User: The target is a DUF7878 domain-containing protein from Gammaproteobacteria.

Target sequence: MNSMPCEINFQIVDRPEEPLTKMALSQVDGRLQILNEGRLIFSEDDICLAEFAAQLSNWLNKDFPCKPFIHESMDYEEPFVIMADVVDNDITLSSPWWVEGISSPSIFKLNEFIDAVNLFLNKFEEELPNISSIY

Starting nanobody, numbered sequentially: QVQLQESGGGLVQAGGSLRLSCAASGSISGLLSVGWYRQAPGKLRELVAAILRGGITTYADSVKGRFTISRDNAKNTVYLQMNSLKAEDTAVYYCNAIEKLRGSADRYWGQGTQVTVSS

The predicted pose of the binder on its target:
């Protein structure tokens, strides 16, 4: 049985008010889960999902691969929750919130991580049509 | 912009110890991450150890229990204590840092220091 190399799954709990404005980015919260080869490495119920999506989209368009990705929010006490850095042809993920039992950085092949990010962004847009217009 | 300078590499017998230092040009207490990668000939760079902001340390499985990362904020220096060295630890060791200032995140590398473990 083959595990998926990288999976980024979500469940929206709070949806944005209409009409969509930049304030909606702080209004979309829910569960975010990341798996490495089928093993859960990150699972948090209270993630600012629209901020995460916007930050990923902007990183892909403007900062990838030269700069790291940072997921942060004023709603979090930590300075970041997920960090992704490109080193050679790999992505190293770091988080202060790894699930229990995960103590090493998670490493993904670059193309597999980018494919997972694009799939997440597409699914997020399908659930919240036009959300990408406010990123 | 952070400049990083490694020192402490050299030749050591298997089973021996070395301590690497990474001096930063500015304060290290505000960095999101600081740590060490290594690259053996013909291989990609691999993470060895890092300290995240807030003090969480992380290690590659291959070095757990043998290597210890630490920092001295007053000296703006990060250390890697390497014990029980093996031939497979032979590599160039690079200091690495990630900083976020004014909404921009940036990655910095040192020049590297050679560690050679002879059998």
């Amino acid at each position: 049985m083959n595990s998926m190399p990288c999976e980024i799954n979500f469940q929206i709990v709070d949806r944005p008010e209409e009409p969509l404005t930049k304030m909606a980015l702080s209004q979309v919260d829910g569960r975010l889960q990341i798996l490495n080869e089928g093993r859960l490495i990150f699972s948090e119920d209270d993630i600012c999902l629209a901020e995460f999506a916007a930050q990923l989209s902007n990183w892909l368009n403007k900062d990838f691969p030269c700069k790291p990705f940072i997921h942060e929010s004023m709603d979090y006490e930590e300075p970041f929750v997920i960090m992704a850095d490109v080193v050679d042809n790999d992505i190293t993920l770091s988080s202060p919130w790894w699930v229990e039992g995960i103590s090493s950085p998670s490493i993904f092949k670059l193309n597999e991580f980018i494919d997972a990010v694009n799939l997440f962004l597409n699914k997020f847009e399908e659930e919240l049509p036009n959300i990408s217009s406010i990123y | 912009q952070v400049q990083l300078q490694e020192s402490g590499g050299g030749l050591v017998q298997a089973g021996g110890s070395l301590r690497l230092s990474c001096a930063a040009s500015g304060s290290i207490s505000g960095l999101l991450s600081v740590g060490w990668y290594r690259q053996a000939p013909g291989k990609l760079r691999e993470l060895v150890a890092a300290i995240l902001r807030g003090g969480i340390t992380t290690y590659a499985d291959s070095v757990k229990g043998r290597f210890t990362i630490s920092r001295d904020n007053a000296k703006n220096t990060v250390y890697l204590q390497m014990n029980s060295l093996k031939a497979e630890d032979t590599a160039v060791y690079y200091c690495n840092a990630i900083e976020k200032l004014r909404g921009s995140a940036d990655r910095y590398w040192g020049q590297g220091t050679q560690v050679t473990v002879s059998s």

Expert: Every structure and binding outcome here comes from prediction rather than measurement.

User: In the binder's CDR2, Thr58 rests on target Pro105 and hydrogen-bonds to the target's Ser103 backbone. Does the Thr58→Ser mutant hold on more tightly?

Expert: Seemingly yes, by prediction, and it becomes the running best. Ser58 keeps the Pro105 contact without the hydrogen bond. Elsewhere, binder Leu32 gains target Pro79, and binder Lys100 replaces Ala105 against target Ile70. Losing a methyl group may let the binder settle more comfortably.

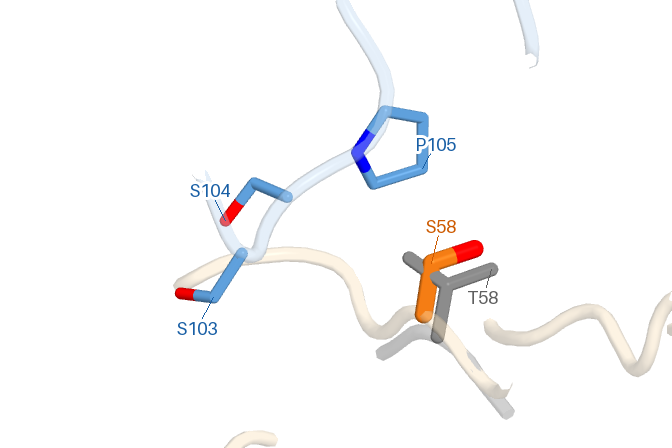
Thr58→Ser beside target Ser103, Ser104 and Pro105, with the old side chain gray, the new one orange and target residues blue. Only one of the repeated predictions is pictured each time, with dashes for its possible hydrogen bonds; a bond that most other predictions lack is treated as absent in the text.

User: Next come Leu52→Phe, Arg53→Lys and Ser58→His in CDR2, where the old residues lie against target Phe80, graze Pro79 and touch Pro105, respectively. Is this a worse binder than the running best?

Expert: Yes, it is predicted to bind worse. Phe52 adds target Met83 and Ser94, Lys53 leans on Pro79, and His58 adds Ser94, Trp98 and a hydrogen bond to the Ser95 backbone. Binder Leu32 loses target Met83, however. The rings may crowd the interface, though no single change can be blamed.

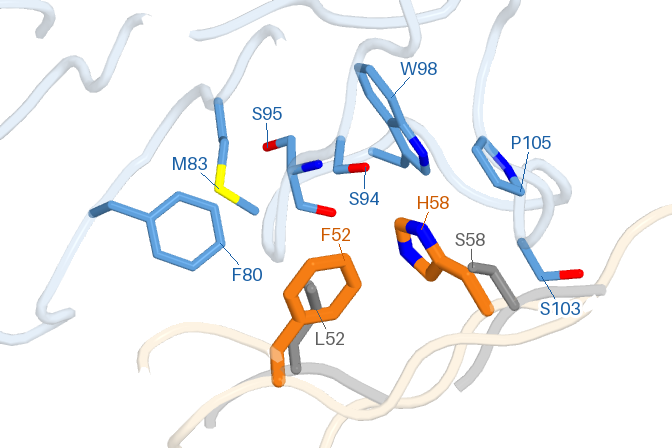
Ser58→His and Leu52→Phe with target Phe80, Met83, Ser94, Ser95, Trp98 and Pro105.

User: Ser33 in CDR1 only brushes target Met83. What's the verdict on Ser33→Asp?

Expert: Unfavorable: predicted binding is far weaker, and the binder has no reliable placement on the target. A plausible cause is repulsion from the target's nearby Asp85.

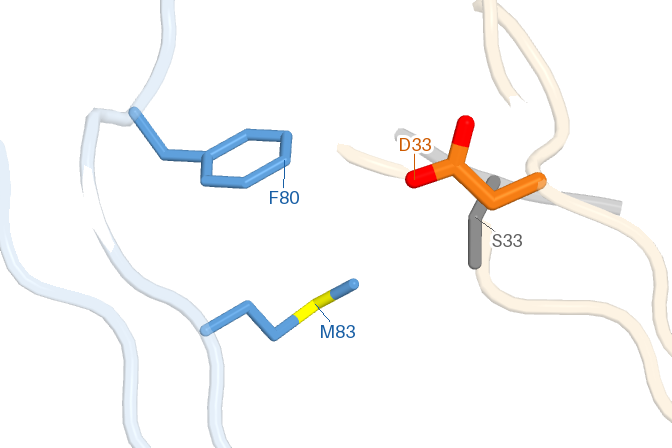
Ser33→Asp near target Phe80 and Met83.

User: Binder Arg53 makes only glancing contact with target Pro79. Does Arg53→Gln tighten the grip?

Expert: In the model it does, so this mutant is the new running best. Gln53 is just as marginal a contact, but binder Lys100 gains a hydrogen bond to the target's Pro79 backbone. Binder Leu32 loses target Ile70, and binder Ser104 its bond to Lys67. Removing a positive charge may help Lys100 approach Pro79.

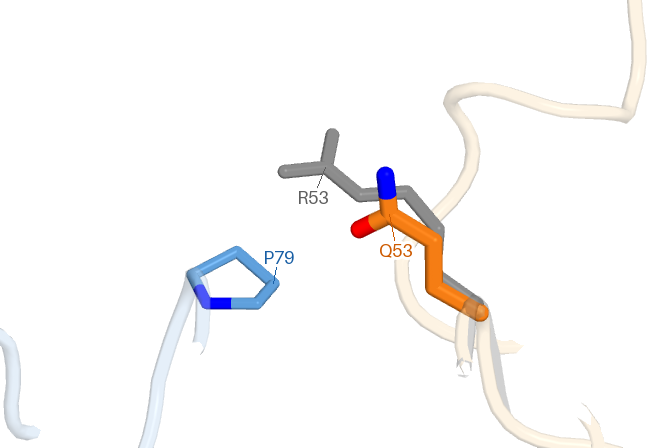
Arg53→Gln next to target Pro79.

User: Now take Ser33→Lys and Val34→Met in CDR1, with Arg107→Ser in CDR3. Ser33 skims target Met83, and Val34 has no lasting contact. Arg107 touches target Pro68, salt-bridges to Asp85 and hydrogen-bonds to the Cys66 backbone. Is binding worse?

Expert: No, it is predicted to be about the same, and the running best stands. Lys33 lies against target Met83, hydrogen-bonds to Ser94 and takes over the Asp85 salt bridge. Ser107 keeps only Pro68, and Met34 makes no steady contact. The binder's framework loses some hold on target Asp88 and Asn89, so gains and losses may cancel.

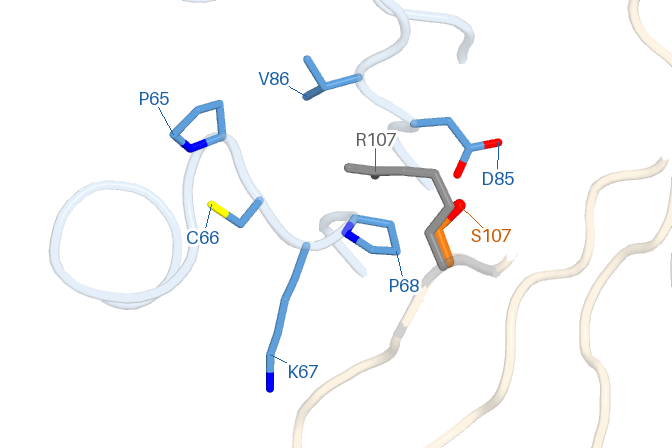
Arg107→Ser with target Cys66, Pro68 and Asp85.

User: Ala105 in CDR3 sits on target Pro68. What's the verdict on Ala105→Glu?

Expert: Strongly unfavorable: computed binding is much weaker, with no dependable bound arrangement. Glutamate probably forces bulk and charge into a snug, nonpolar spot, where shedding water is costly.

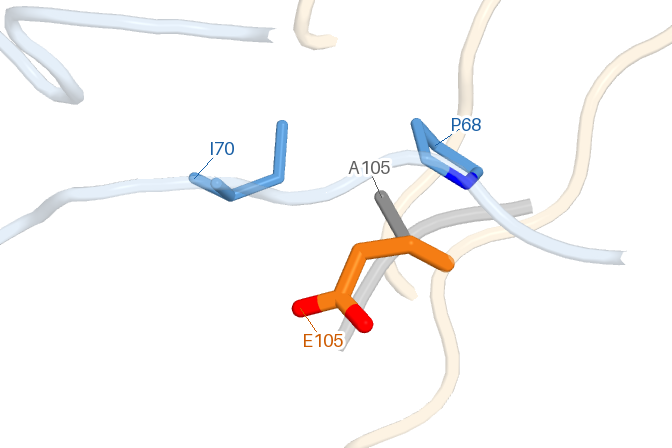
Ala105→Glu beside target Pro68 and Ile70.

User: Ile56 in CDR2 covers target Pro96. Does the Ile56→Leu mutant hold on more tightly?

Expert: Seemingly not; its modelled grip stays similar, and Ile56 is kept. Leucine covers the same proline, while binder Leu44 loses target Asn89. Either branched hydrophobe appears to suit the proline ring.

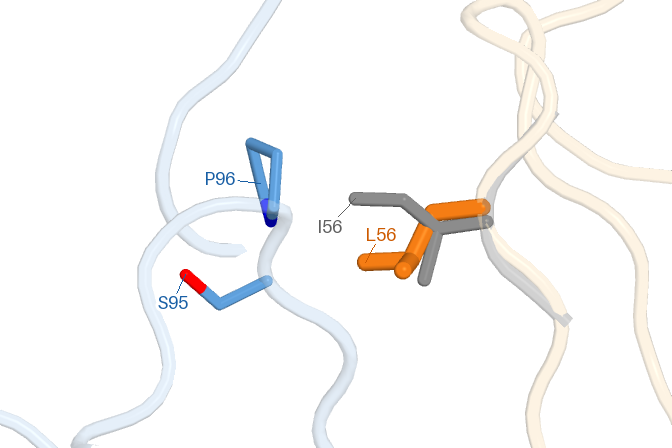
Ile56→Leu by target Ser95 and Pro96.

User: Suppose Ser33→Lys and Arg107→Ser come with Arg102→Asp in CDR3. Ser33 grazes target Met83, Arg107 engages Cys66, Pro68 and Asp85, and Arg102 has no steady partner. Is this a worse binder?

Expert: No, it is predicted to bind better, and all three changes enter the running best. Lys33 again meets target Met83, Asp85 and Ser94, while Ser107 touches Pro68. This time the framework contacts survive. Asp102 has no steady partner either, so the difference from the earlier trio could be an indirect effect of it, of retaining Val34, or both.

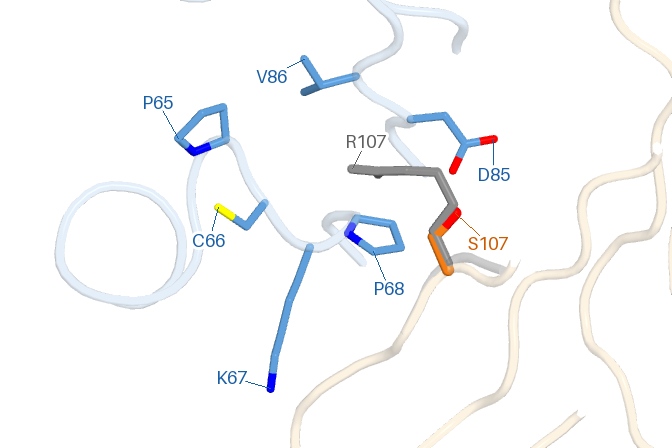
Arg107→Ser among target Cys66, Pro68 and Asp85.

User: Ser104 in CDR3 lightly brushes target Asp63, Lys67 and Ile70. What's the verdict on Ser104→Lys?

Expert: Indifferent: no real change in predicted binding, so serine stays. Lys104 forms a salt bridge with target Asp63, while binder Ile98 loses Asp85. An ion pair at the edge of an interface may barely repay the cost of pinning down a flexible side chain.

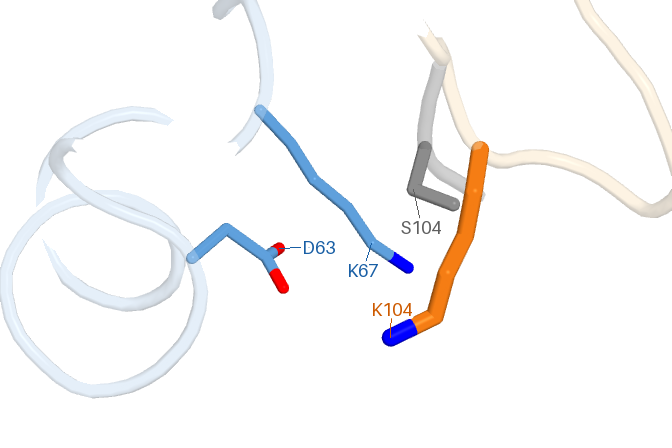
Ser104→Lys near target Asp63 and Lys67.

User: Consider Ile56→Trp, Tyr59→Gln and Ala105→Tyr. Ile56 rests on target Pro96, Tyr59 skirts the target's Ser103–Pro105 loop, and Ala105 contacts Pro68 and Ile70. Does this mutant grip more tightly?

Expert: Seemingly not; its predicted grip loosens greatly. Trp56 trades target Pro96 for Trp98, Gln59 stays peripheral, and Tyr105 adds a hydrogen bond to Glu72. Binder Lys100 loses target Ile70 and its Pro79 bond, and Ser107 loses Pro68. Tyrosine may be crowding CDR3, consistent with glutamate's result there, but its effect isn't isolated.

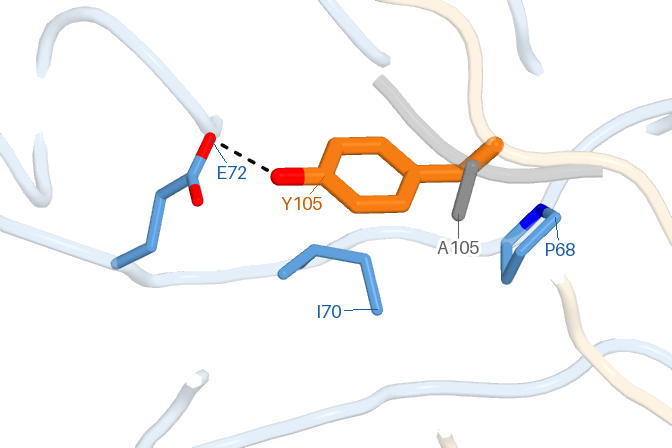
Ala105→Tyr with target Pro68, Ile70 and Glu72.

User: Another mutant combines Tyr59→Trp, Ile98→Leu and Asp106→Glu. Tyr59 hardly meets the target, while in CDR3 Ile98 lies across target Pro68, Met83 and Asp85, and Asp106 pairs with Lys67. Is it worse than the running best?

Expert: Yes, far worse by prediction. Trp59 remains marginal, and Leu98 and Glu106 keep the old partners. Yet binder Lys33 and Lys64 lose their hydrogen bonds to target Ser94 and Ser103, and Ser107 leaves Pro68. Similar chemistry in different shapes may shift the whole fit.

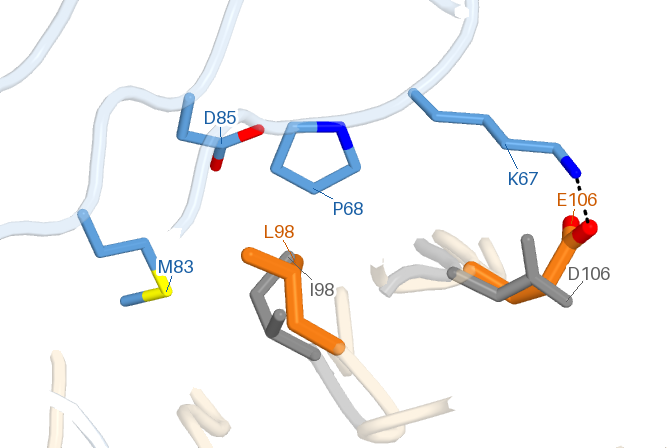
Ile98→Leu and Asp106→Glu against target Lys67, Pro68, Met83 and Asp85.

User: What's the verdict on Leu52→Phe, Ser58→Ala and Ser107→Lys? Leu52 now touches target Phe80 and Pro96, Ser58 touches Pro105, and Ser107 touches Pro68.

Expert: Unfavorable: weaker predicted binding. Phe52 moves onto target Met83, Ser94 and Pro105, Ala58 keeps Pro105, and Lys107 bonds to Asp85 and the Val86 backbone. Binder Leu47 loses target Pro105, and the Lys33 and Lys64 hydrogen bonds vanish again. The relocated ring may displace its neighbors, though the changes can't be separated here.

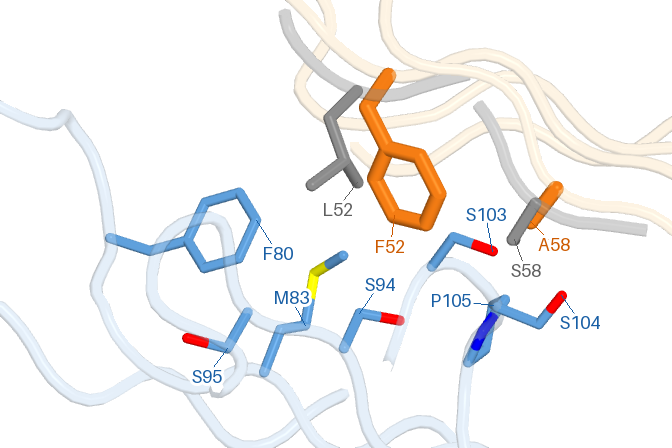
Leu52→Phe and Ser58→Ala with target Phe80, Met83, Ser94 and Pro105.

User: How about Gln53→Leu, Ser58→Thr and Asp102→Arg? Gln53 grazes target Pro79, Ser58 meets Pro105, and Asp102 has no regular contact. Is the hold tighter?

Expert: Seemingly not; the modelled hold loosens. Leu53 settles on target Pro79, Thr58 stays on Pro105, and Arg102 finds no steady partner. The binder's hydrogen bonds to target Ser94 and Ser103 drop out. Restoring threonine undoes an earlier gain, which may explain part of the decline.

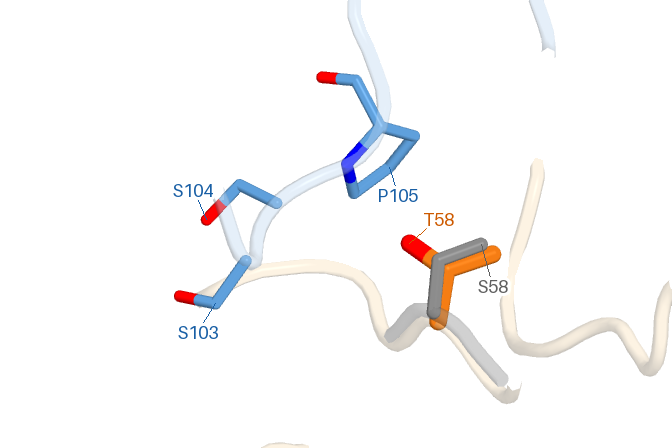
Ser58→Thr beside target Ser103, Ser104 and Pro105.

User: Is the binder worse after Leu52→Phe alone, replacing the leucine that touches target Phe80 and Pro96?

Expert: Yes, it is expected to bind much worse. Phe52 keeps target Phe80 but exchanges Pro96 for Ser94. A rigid ring probably fits this space less well than leucine. All three mutants carrying it fall behind in the predictions, and this one shows that it suffices alone.

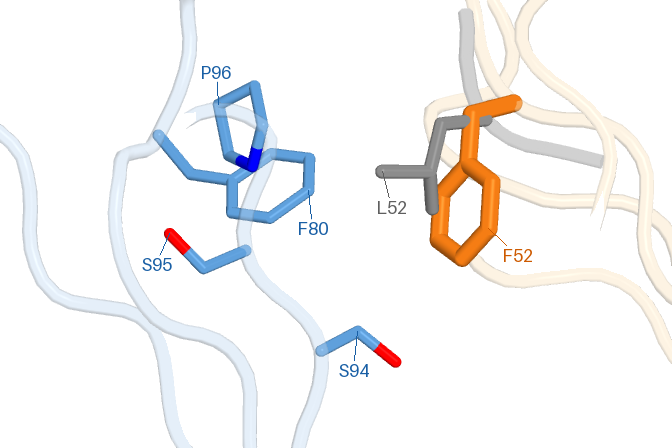
Leu52→Phe among target Phe80, Ser94, Ser95 and Pro96.

User: Binder Ile98 spans target Pro68, Met83 and Asp85. What's the verdict on Ile98→Val?

Expert: Indifferent: predicted binding hardly moves, and isoleucine remains. Val98 no longer reaches target Asp85 but keeps Pro68 and Met83, suggesting that those nonpolar contacts matter more.

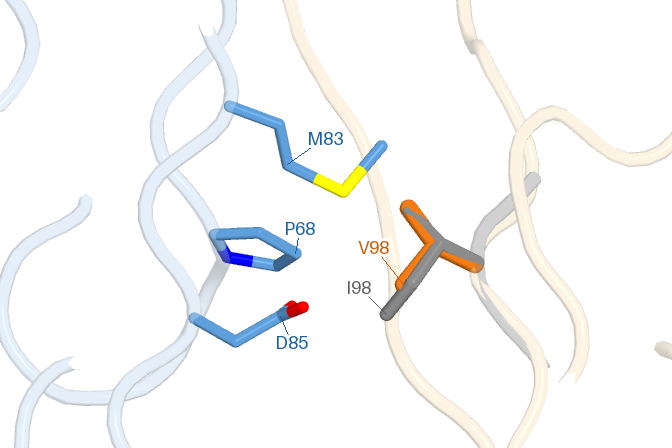
Ile98→Val with target Pro68, Met83 and Asp85.

User: Binder Tyr59 only skims target Ser103, Ser104 and Pro105. Does Tyr59→Arg strengthen the grip?

Expert: Seemingly not; the computed grip stays similar, and the change isn't adopted. Arg59 skims the same loop, so this side chain probably contributes little.

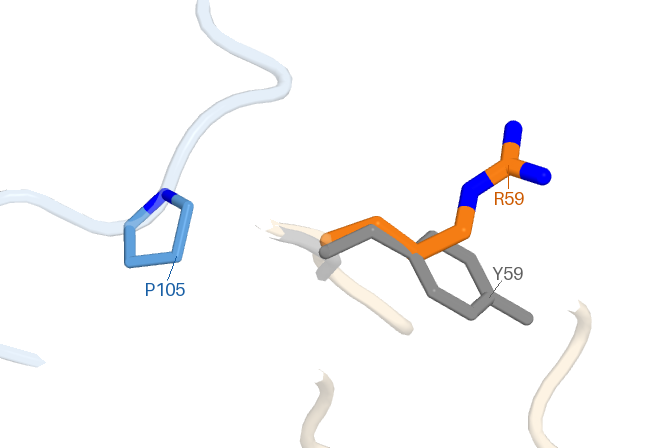
Tyr59→Arg near target Pro105.

User: Is Ile98→Leu on its own, at that contact with target Pro68, Met83 and Asp85, worse than the running best?

Expert: Yes, predicted binding is worse. Leu98 keeps all three partners, but binder Ser107 loses target Pro68, as in the earlier mutant containing Leu98. Isoleucine and valine both branch next to the backbone, and that shape may support CDR3 better than leucine's.

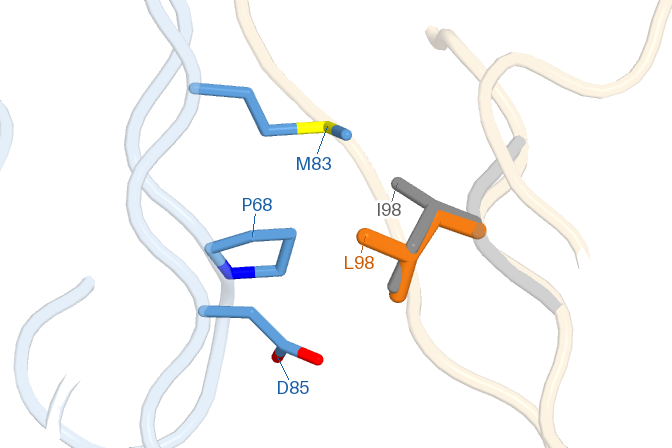
Ile98→Leu against target Pro68, Met83 and Asp85.

User: Which design is best overall?

Expert: The one carrying Ser33→Lys, Arg53→Gln, Thr58→Ser, Arg102→Asp and Arg107→Ser. It is predicted to bind far better than the starting nanobody, with a confidently modelled interface.

Final sequence: QVQLQESGGGLVQAGGSLRLSCAASGSISGLLKVGWYRQAPGKLRELVAAILQGGITSYADSVKGRFTISRDNAKNTVYLQMNSLKAEDTAVYYCNAIEKLDGSADSYWGQGTQVTVSS

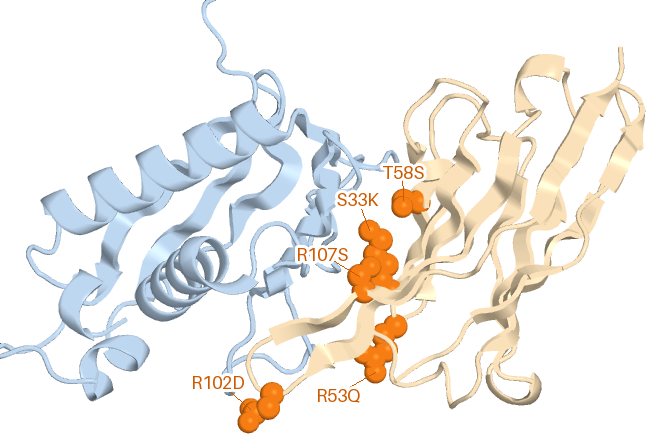
The final complex, with the target pale blue, the binder pale orange and side chains that differ from the start as orange spheres.

User: What does this target want from a binder?

Expert: The predictions favor compact nonpolar side chains over its hydrophobic surface: leucine at binder position 52 against target Phe80 and Pro96, isoleucine or leucine at 56 on Pro96, isoleucine or valine at 98 on Pro68 and Met83, and alanine at 105 on Pro68 and Ile70. They also prefer serine to threonine at 58 and glutamine to arginine at 53.

Charged partners complete the modelled interface: binder Lys33 with target Asp85, Lys100 with Glu72, and Asp106 with Lys67. Lys33 is favored as part of a set with Asp102 and Ser107. Binder Leu32 covers target Ile70, Pro79, Phe80 and Met83, while framework Tyr37, Leu44, Arg45 and Trp109 hold target Val87 and Asp88, though none of these five positions is varied.

The predictions argue against acids at binder positions 33 and 105, phenylalanine at 52 and leucine at 98. Arginine at 59 and lysine at 104 bring no expected gain. Added contacts often come with losses elsewhere, so the predictions favor side chains that fit without disturbing their neighbors.